The target was a DRBM domain-containing protein from Polyporales fungi. Its site spanned helices, a strand and neighbouring loops, and the binder was an antibody Fv. All structures and binding outcomes described here were computed rather than measured.

Target sequence: MTRYAVELNNYLQRQGQLHALHWGEEHIGPAGKKEWKVTCNINGEVKGVGISAQKGAAKDLAAKEAMANLGLTIG

Starting Fv: VH: EVQLVQSGAEVKKPGESLKISCKGSGYTFGAYIIGWVRQMPGKGLEWMGIILPYNSNTRYSPSFQGQVTISADKSITTAYLQWSSLKASDTAMYYCARDTFGSYMDYWGQGTLVTVSS VL: DIVMTQTPLSSPVTLGQPASISCRSSQSLNENSIFITLSWLQQRPGQPPRLLIYDVSKRASGVPDRFSGSGAGTDFTLKISRVEAEDVGVYYCMQGWELPRTFGGGTKVEIK

Structure prediction before any mutation:
């Protein structure tokens, strides 16, 4: 699991709100050039989207965007 | 434009019940946590608990567990704080605030003064 | 529970002079984490609290740049570079690292 996705998961667990976190995963693009699209959903709202050749990297990008939308910045 | 508007001041006697309200507007009410904060006269802020109105998931500070009930009605974008039997020590200002999953509490209600006297 | 300890309890300051408020947590707020959820609230006399600083150092909308926050681990600081009359009030730190959320005891800033 990537650093941002793990951090977001652990953070929401500490908030008692892990139940609000859901991941959408979709393999997209033409044959031979498929990529992963990962969405980070919080309370049924998409808070981050990541696209990458590797699913873990896409999840990390989605998590990073979701954290920014929660006002969590690297400090 | 985000606003939290609380119900008016209350004067009560010990043993009476009370339910105060916090109405949110200007945002998707169910998507944010609502927290309740007590401020006793001349004292600091005390976190009482939270509710996520989307699914009514509720968490209490250990100090307030069993002492109050936090609830919400999404259809009228309103959260509630209630006591079944008030004590004189419940005399305080009570605030609701919008909580961004612990990151910060960005919008606060105007407060509801509750006075409980024998 | 994470205990948040603020010092000083009272900070009388001459207009135009700086003020500095310390907040210390009983445990690290960035233990193996890439972010810190520490915020500062301002409560002017007779008013509800308002968000001043979030994420240690980020000013909320409409907050003047004379307010700045810093810190990491267990030690955090709010500074007012030049205190103005409108800055009178009580300042609270809050940790959002875990439940229950906890506040510092407050620091009263007043003009002497």
């Amino acid at each position: 699991m990537t650093r941002y996705a793990v951090e977001l998961n652990n953070y929401l667990q500490r908030q008692g709100q892990l139940h609000a976190l859901h991941w959408g995963e979709e393999h997209i693009g033409p044959a031979g050039k498929k990529e992963w699209k990962v969405t980070c959903n919080i309370n049924g709202e998409v808070k981050g989207v990541g696209i990458s050749a590797q699913k873990g990297a896409a999840k990390d990008l989605a998590a990073k965007e979701a954290m920014a939308n929660l006002g969590l910045t690297i400090g | 434009e985000v606003q939290l508007v609380q119900s008016g001041a209350e004067v009560k006697k010990p043993g009476e019940s009370l339910k105060i309200s916090c109405k949110g507007s200007g945002y998707t009410f169910g998507a944010y946590i609502i927290g309740w904060v007590r401020q006793m006269p001349g004292k600091g802020l005390e976190w009482m608990g939270i509710i996520l109105p989307y699914n009514s998931n509720t968490r209490y500070s250990p100090s307030f567990q069993g002492q109050v009930t936090i609830s919400a009605d999404k259809s009228i974008t309103t959260a509630y704080l209630q006591w079944s039997s008030l004590k004189a020590s419940d005399t305080a200002m009570y605030y609701c605030a919008r909580d961004t999953f612990g990151s910060y509490m960005d919008y606060w209600g105007q407060g509801t003064l509750v006075t409980v006297s024998s | 529970d994470i205990v948040m300890t603020q010092t000083p309890l009272s900070s009388p300051v001459t207009l135009g002079q700086p003020a500095s408020i310390s907040c210390r947590s009983s445990q690290s707020l960035n233990e193996n984490s890439i972010f810190i959820t520490l915020s500062w609230l301002q409560q002017r006399p007779g008013q509800p609290p308002r968000l001043l600083i979030y994420d240690v150092s980020k000013r909320a909308s409409g907050v003047p740049d004379r307010f700045s926050g810093s810190g990491a681990g267990t030690d955090f600081t709010l500074k007012i570079s030049r205190v103005e009359a409108e800055d009178v009030g009580v300042y609270y730190c809050m940790q959002g690292w875990e439940l229950p959320r906890t506040f510092g005891g407050g620091t009263k800033v007043e003009i002497k």

Numbering is sequential along each chain. Binder residues are marked heavy or light, and unmarked residues belong to the target. In the starting model, heavy Phe101 lay among Leu12, Gln17, Ala20, Ile42, Asn43 and Leu70, while light Phe35 rested against Tyr11, Met67 and Leu72. Light CDR3 hydrogen-bonded to Arg14 and Gln15, largely through its backbone.

The first round combined heavy L52Y and G102S, and predicted affinity was about the same as for the start, which remained the current lead. Heavy Tyr52 added a hydrogen bond to Asn43, and heavy Ser102 bonded to the Leu70 backbone. Losses elsewhere at Asn43, Tyr11 and the Thr73 backbone may have offset these gains.

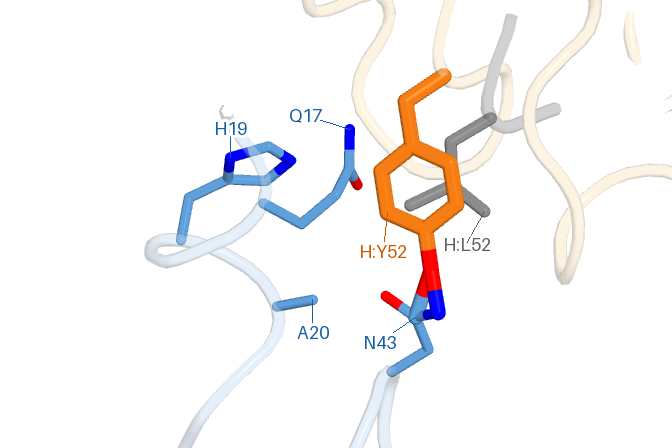
Heavy L52Y, with the old side chain in gray, the new one in orange, and target Gln17, His19, Ala20 and Asn43 in blue. In every panel, a dashed line is a polar contact in that particular model; only those that persist from model to model count as bonds in the text.

Round two tried heavy G30T, which came out level in the prediction and was not kept. The heavy Thr30 backbone bonded to Asn43, which glycine had only grazed, but heavy Ala31 lost its equivalent bond. In effect, the interaction moved along by one residue.

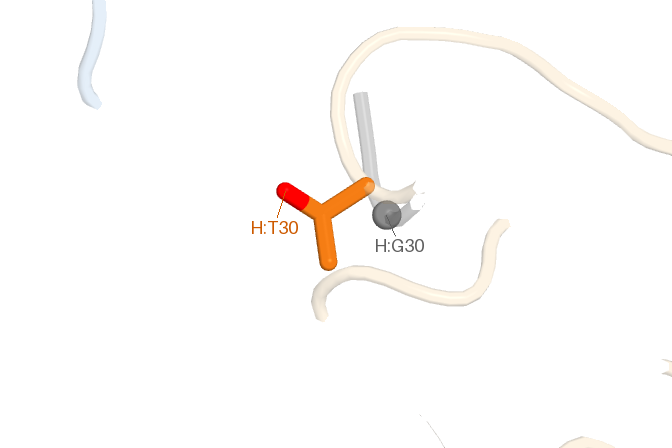
Heavy G30T in close-up.

In round three, light D55Q was predicted to stabilize the complex and entered the current lead. Aspartate had bonded to both the backbone and side chain of Thr73. Glutamine, longer and able to donate hydrogen bonds, kept a bond to Thr73 and reached the Gly71 backbone. Heavy Arg59 also gained a bond to the Gly16 backbone, so the benefit may not have been purely local.

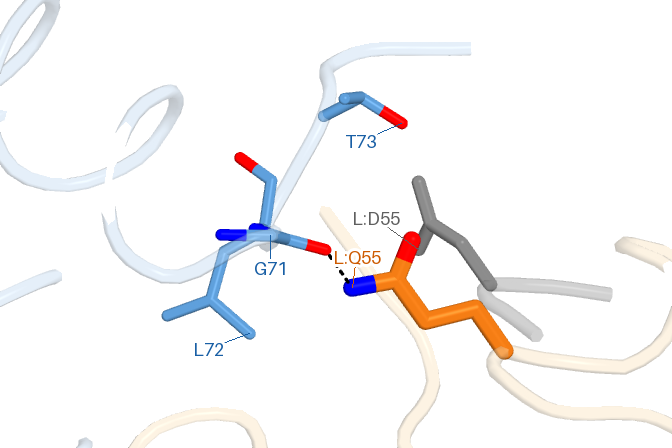
Light D55Q beside target Gly71, Leu72 and Thr73.

Round four paired heavy L52I with Y54F, and the modelled interaction got weaker, so both were dropped. The old CDR2 side chains had each lain against Asn43, whereas their replacements met only His19. Heavy Asn57 also lost His19, and heavy Arg59 its bond to Gly16, suggesting a less snug fit for the loop.

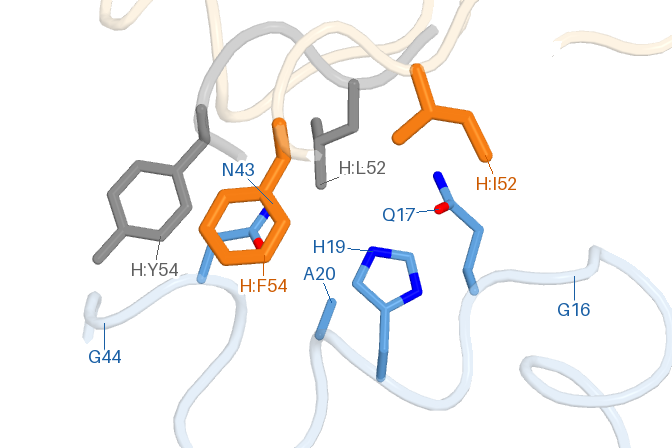
Heavy L52I and Y54F near target Gln17, His19, Asn43 and Gly44.

Heavy S103I, in round five, left predicted affinity essentially unchanged and was set aside. Isoleucine gave up serine's side-chain hydrogen bonds to Tyr11 and Gln15 for packing against Tyr11, Leu70, Gly71 and Leu72, while heavy CDR2 contacts rearranged. Nonpolar contact apparently made up for the lost polar bonds.

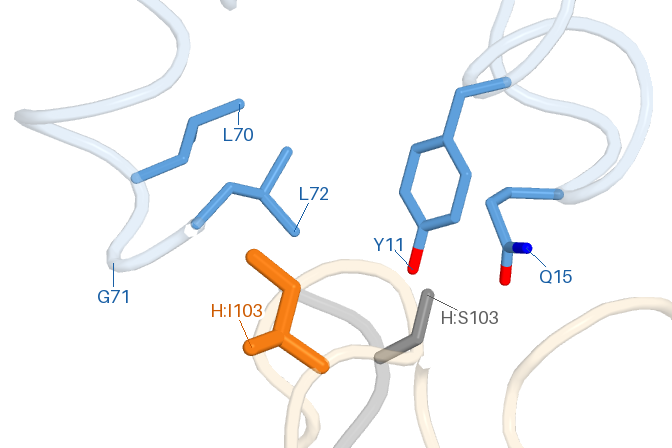
Heavy S103I among target Tyr11, Gln15, Leu70, Gly71 and Leu72.

Round six introduced heavy G30L and G102A, and the pair came out ahead in the prediction, giving a new current lead. The heavy Ala102 methyl group settled against Leu72, which glycine had scarcely reached. Heavy Leu30 kept the backbone bond to Asn43 that glycine was by then making, while heavy Ala31 lost its own. Filling space beside Leu72 was a plausible cause, though neither change was tested alone.

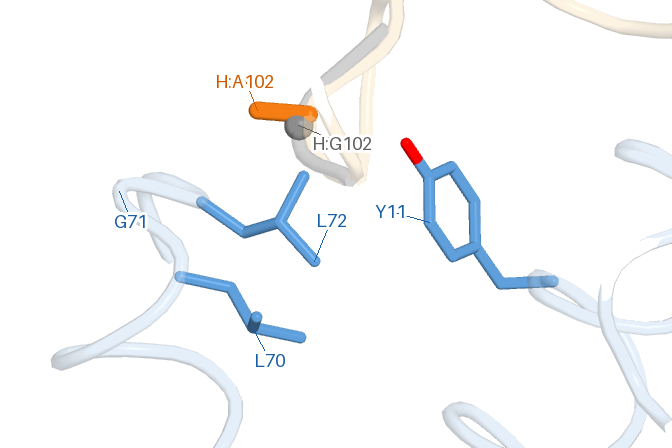
Heavy G102A with target Tyr11, Leu70, Gly71 and Leu72.

With heavy L52N in round seven, predicted affinity was higher, and the change was carried forward. Leucine had rested against His19 and Asn43, whereas asparagine hydrogen-bonded to Gln17 and Asn43. A short amide that both donates and accepts probably suited these target amides better than a hydrocarbon did.

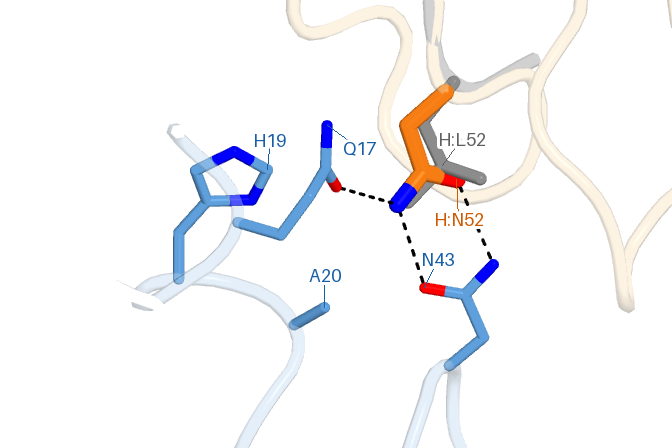
Heavy L52N near target Gln17, His19, Ala20 and Asn43.

Round eight tested heavy L30T with light Q55D, and the modelled interaction held steady, leaving the current lead in place. Heavy Thr30 preserved the backbone bond to Asn43. Light Asp55 exchanged the Gly71 bond for bonds to Thr73, and light Ile34 gained contact with Met67. The contacts did not establish why reversing round three had no net cost in this pairing.

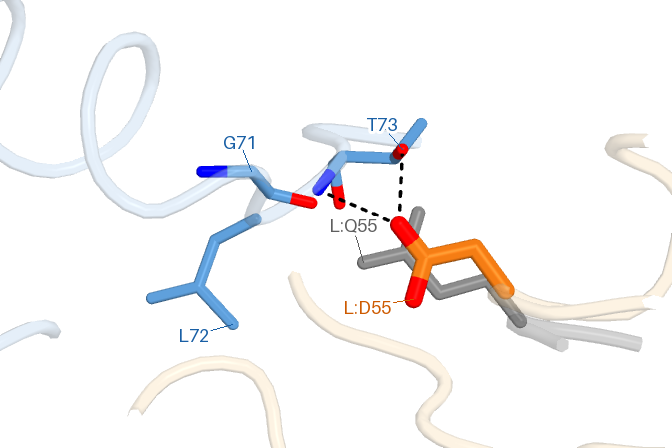
Light Q55D beside target Gly71, Leu72 and Thr73.

Heavy I33S and S103Y, in round nine, were predicted to destabilize the complex greatly and were discarded. Heavy Ser33 hardly reached Gln17, which isoleucine had covered. Heavy Tyr103 lay against Tyr11, Gln15 and Leu72 but made none of serine's hydrogen bonds, not even the backbone bond that heavy Ile103 had retained. Heavy Ala102 also lost Leu72. The ring may have crowded the loop, although either change could have contributed.

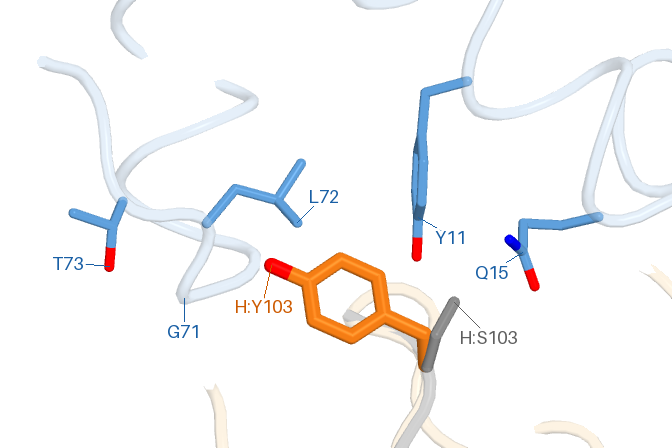
Heavy S103Y among target Tyr11, Gln15, Gly71, Leu72 and Thr73.

Round ten combined heavy A31K and A102G, with no clear shift in predicted affinity, and the current lead stood. Heavy Lys31 formed a salt bridge with Glu45, which alanine had only brushed. Heavy Gly102 gave up the packing against Leu72, and light Gln55 lost its Gly71 bond. The gain and the losses may have cancelled.

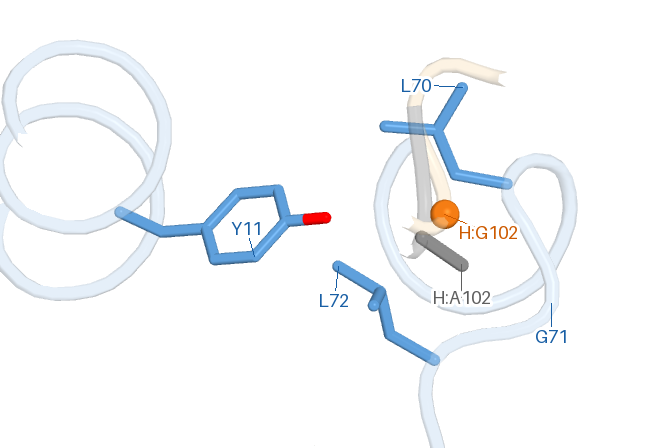
Heavy A102G with target Tyr11, Leu70, Gly71 and Leu72.

In round eleven, light G96K came out behind in the prediction and was dropped. Lysine kept glycine's backbone bond to Gln15 but added no target contact of its own, and heavy Ser103 lost its bonds to Tyr11 and Gln15. The long side chain probably disturbed the neighbouring heavy CDR3.

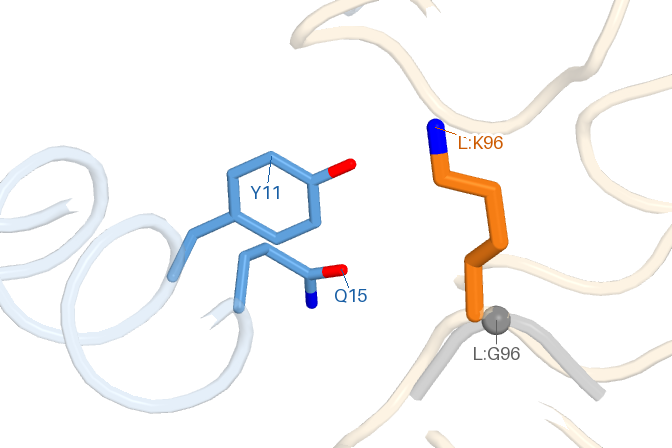
Light G96K near target Tyr11 and Gln15.

Round twelve tried heavy I50L, which made little difference to the modelled interaction and was not adopted. Isoleucine had only skimmed Gln15 and Gln17, and leucine stayed similarly marginal to Gln17, so there seemed little to gain or lose.

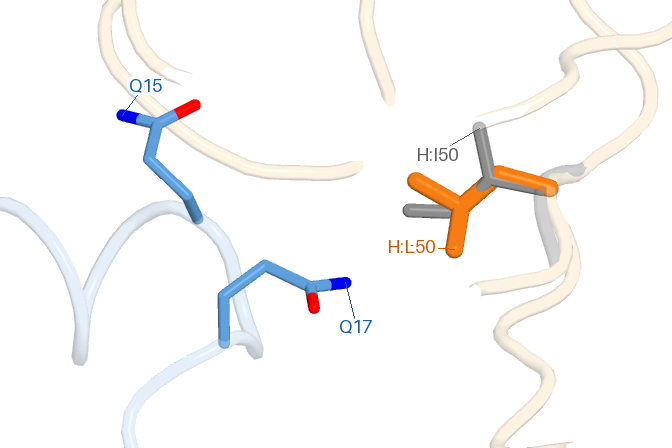
Heavy I50L beside target Gln15 and Gln17.

Round thirteen paired heavy L30T with A31K, and the modelled interaction got stronger, so both joined the current lead. Heavy Thr30 maintained the backbone bond to Asn43, and heavy Lys31 reached beyond alanine to pair with Glu45, this time with heavy Ala102 retained. The salt bridge was the likelier explanation, but no variant isolated it.

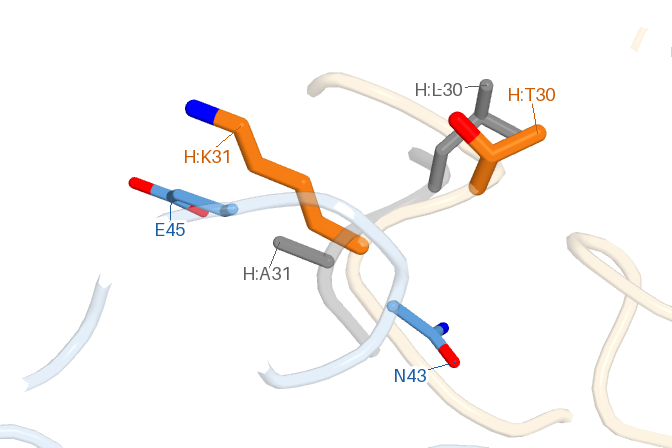
Heavy A31K and L30T with target Asn43 and Glu45.

With heavy Y54S and N57T in round fourteen, predicted affinity was lower, and neither was kept. The heavy Tyr54 ring had covered Asn43 and Gly44, whereas serine offered a hydrogen bond to Asn43. Heavy position 57 stayed peripheral, and light Gln55 gained a bond to the Thr73 backbone. The new bonds may have been too little to replace the ring's packing.

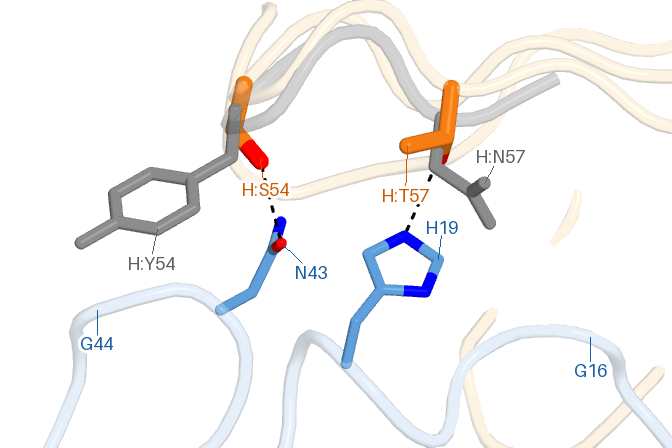
Heavy Y54S and N57T near target Gly16, His19, Asn43 and Gly44.

Heavy I33F and A102G, in round fifteen, were predicted to destabilize the complex and were set aside. Phenylalanine met Gln17 as isoleucine had, while glycine again withdrew from Leu72. Heavy Asn57 gained contact with His19, and heavy Phe101 with Leu12. The missing methyl group, the bulkier ring or both could have outweighed those additions.

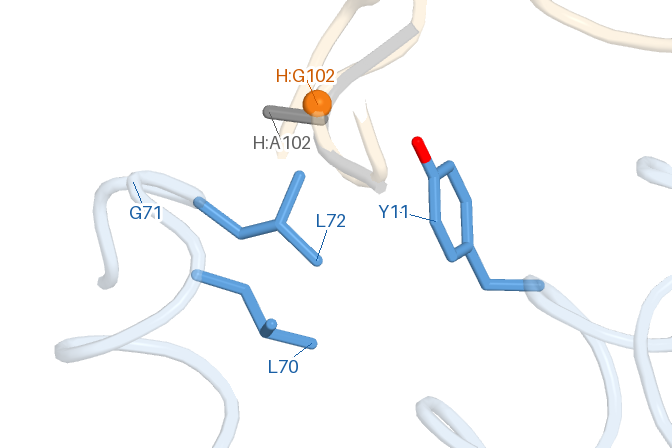
Heavy A102G beside target Tyr11, Leu70, Gly71 and Leu72.

The best design overall was that of round thirteen, which came out far ahead of the start in the prediction and had a confidently modelled interface. Relative to the start, it carried heavy G30T, A31K, L52N and G102A, together with light D55Q.

Final Fv: VH: EVQLVQSGAEVKKPGESLKISCKGSGYTFTKYIIGWVRQMPGKGLEWMGIINPYNSNTRYSPSFQGQVTISADKSITTAYLQWSSLKASDTAMYYCARDTFASYMDYWGQGTLVTVSS VL: DIVMTQTPLSSPVTLGQPASISCRSSQSLNENSIFITLSWLQQRPGQPPRLLIYQVSKRASGVPDRFSGSGAGTDFTLKISRVEAEDVGVYYCMQGWELPRTFGGGTKVEIK

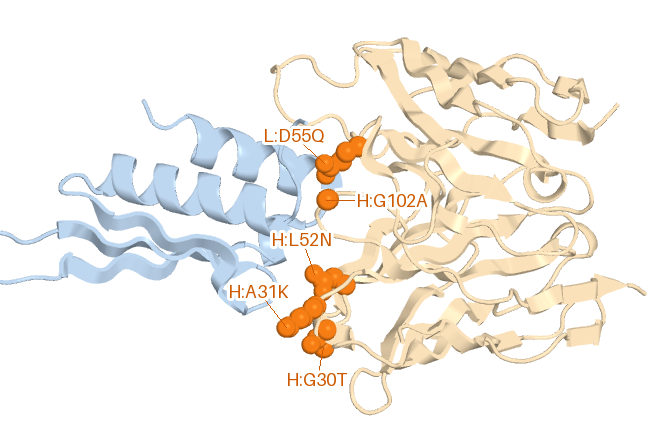
The whole final complex, with the target in pale blue, the binder in pale orange and side chains that differ from the start as orange spheres.

The predictions favored an aromatic core surrounded by matched polar groups. Heavy Phe101 lay against Ala20, Ile42 and Leu70, light Phe35 covered Tyr11, Met67 and Leu72, and light Trp97, Leu99 and Arg101 held the Arg14 and Gln15 patch. None of these was varied, so their importance was inferred from contacts alone.

Around them, single changes supported a short amide at heavy 52 to bridge Gln17 and Asn43, and glutamine at light 55 to reach Gly71, although aspartate there kept pace in one pairing. Combined changes pointed to a positive charge at heavy 31 facing Glu45, alanine at heavy 102 against Leu72, isoleucine at heavy 33 and tyrosine at heavy 54. Heavy 30 bonded through its backbone and accepted several residues, while heavy 103 tolerated serine or isoleucine.

The predictions disfavored lysine in place of light Gly96. On the less direct evidence of paired changes, they also argued against giving up heavy CDR2 packing at Asn43 and, most strongly, against shrinking heavy 33 while placing a large ring at heavy 103.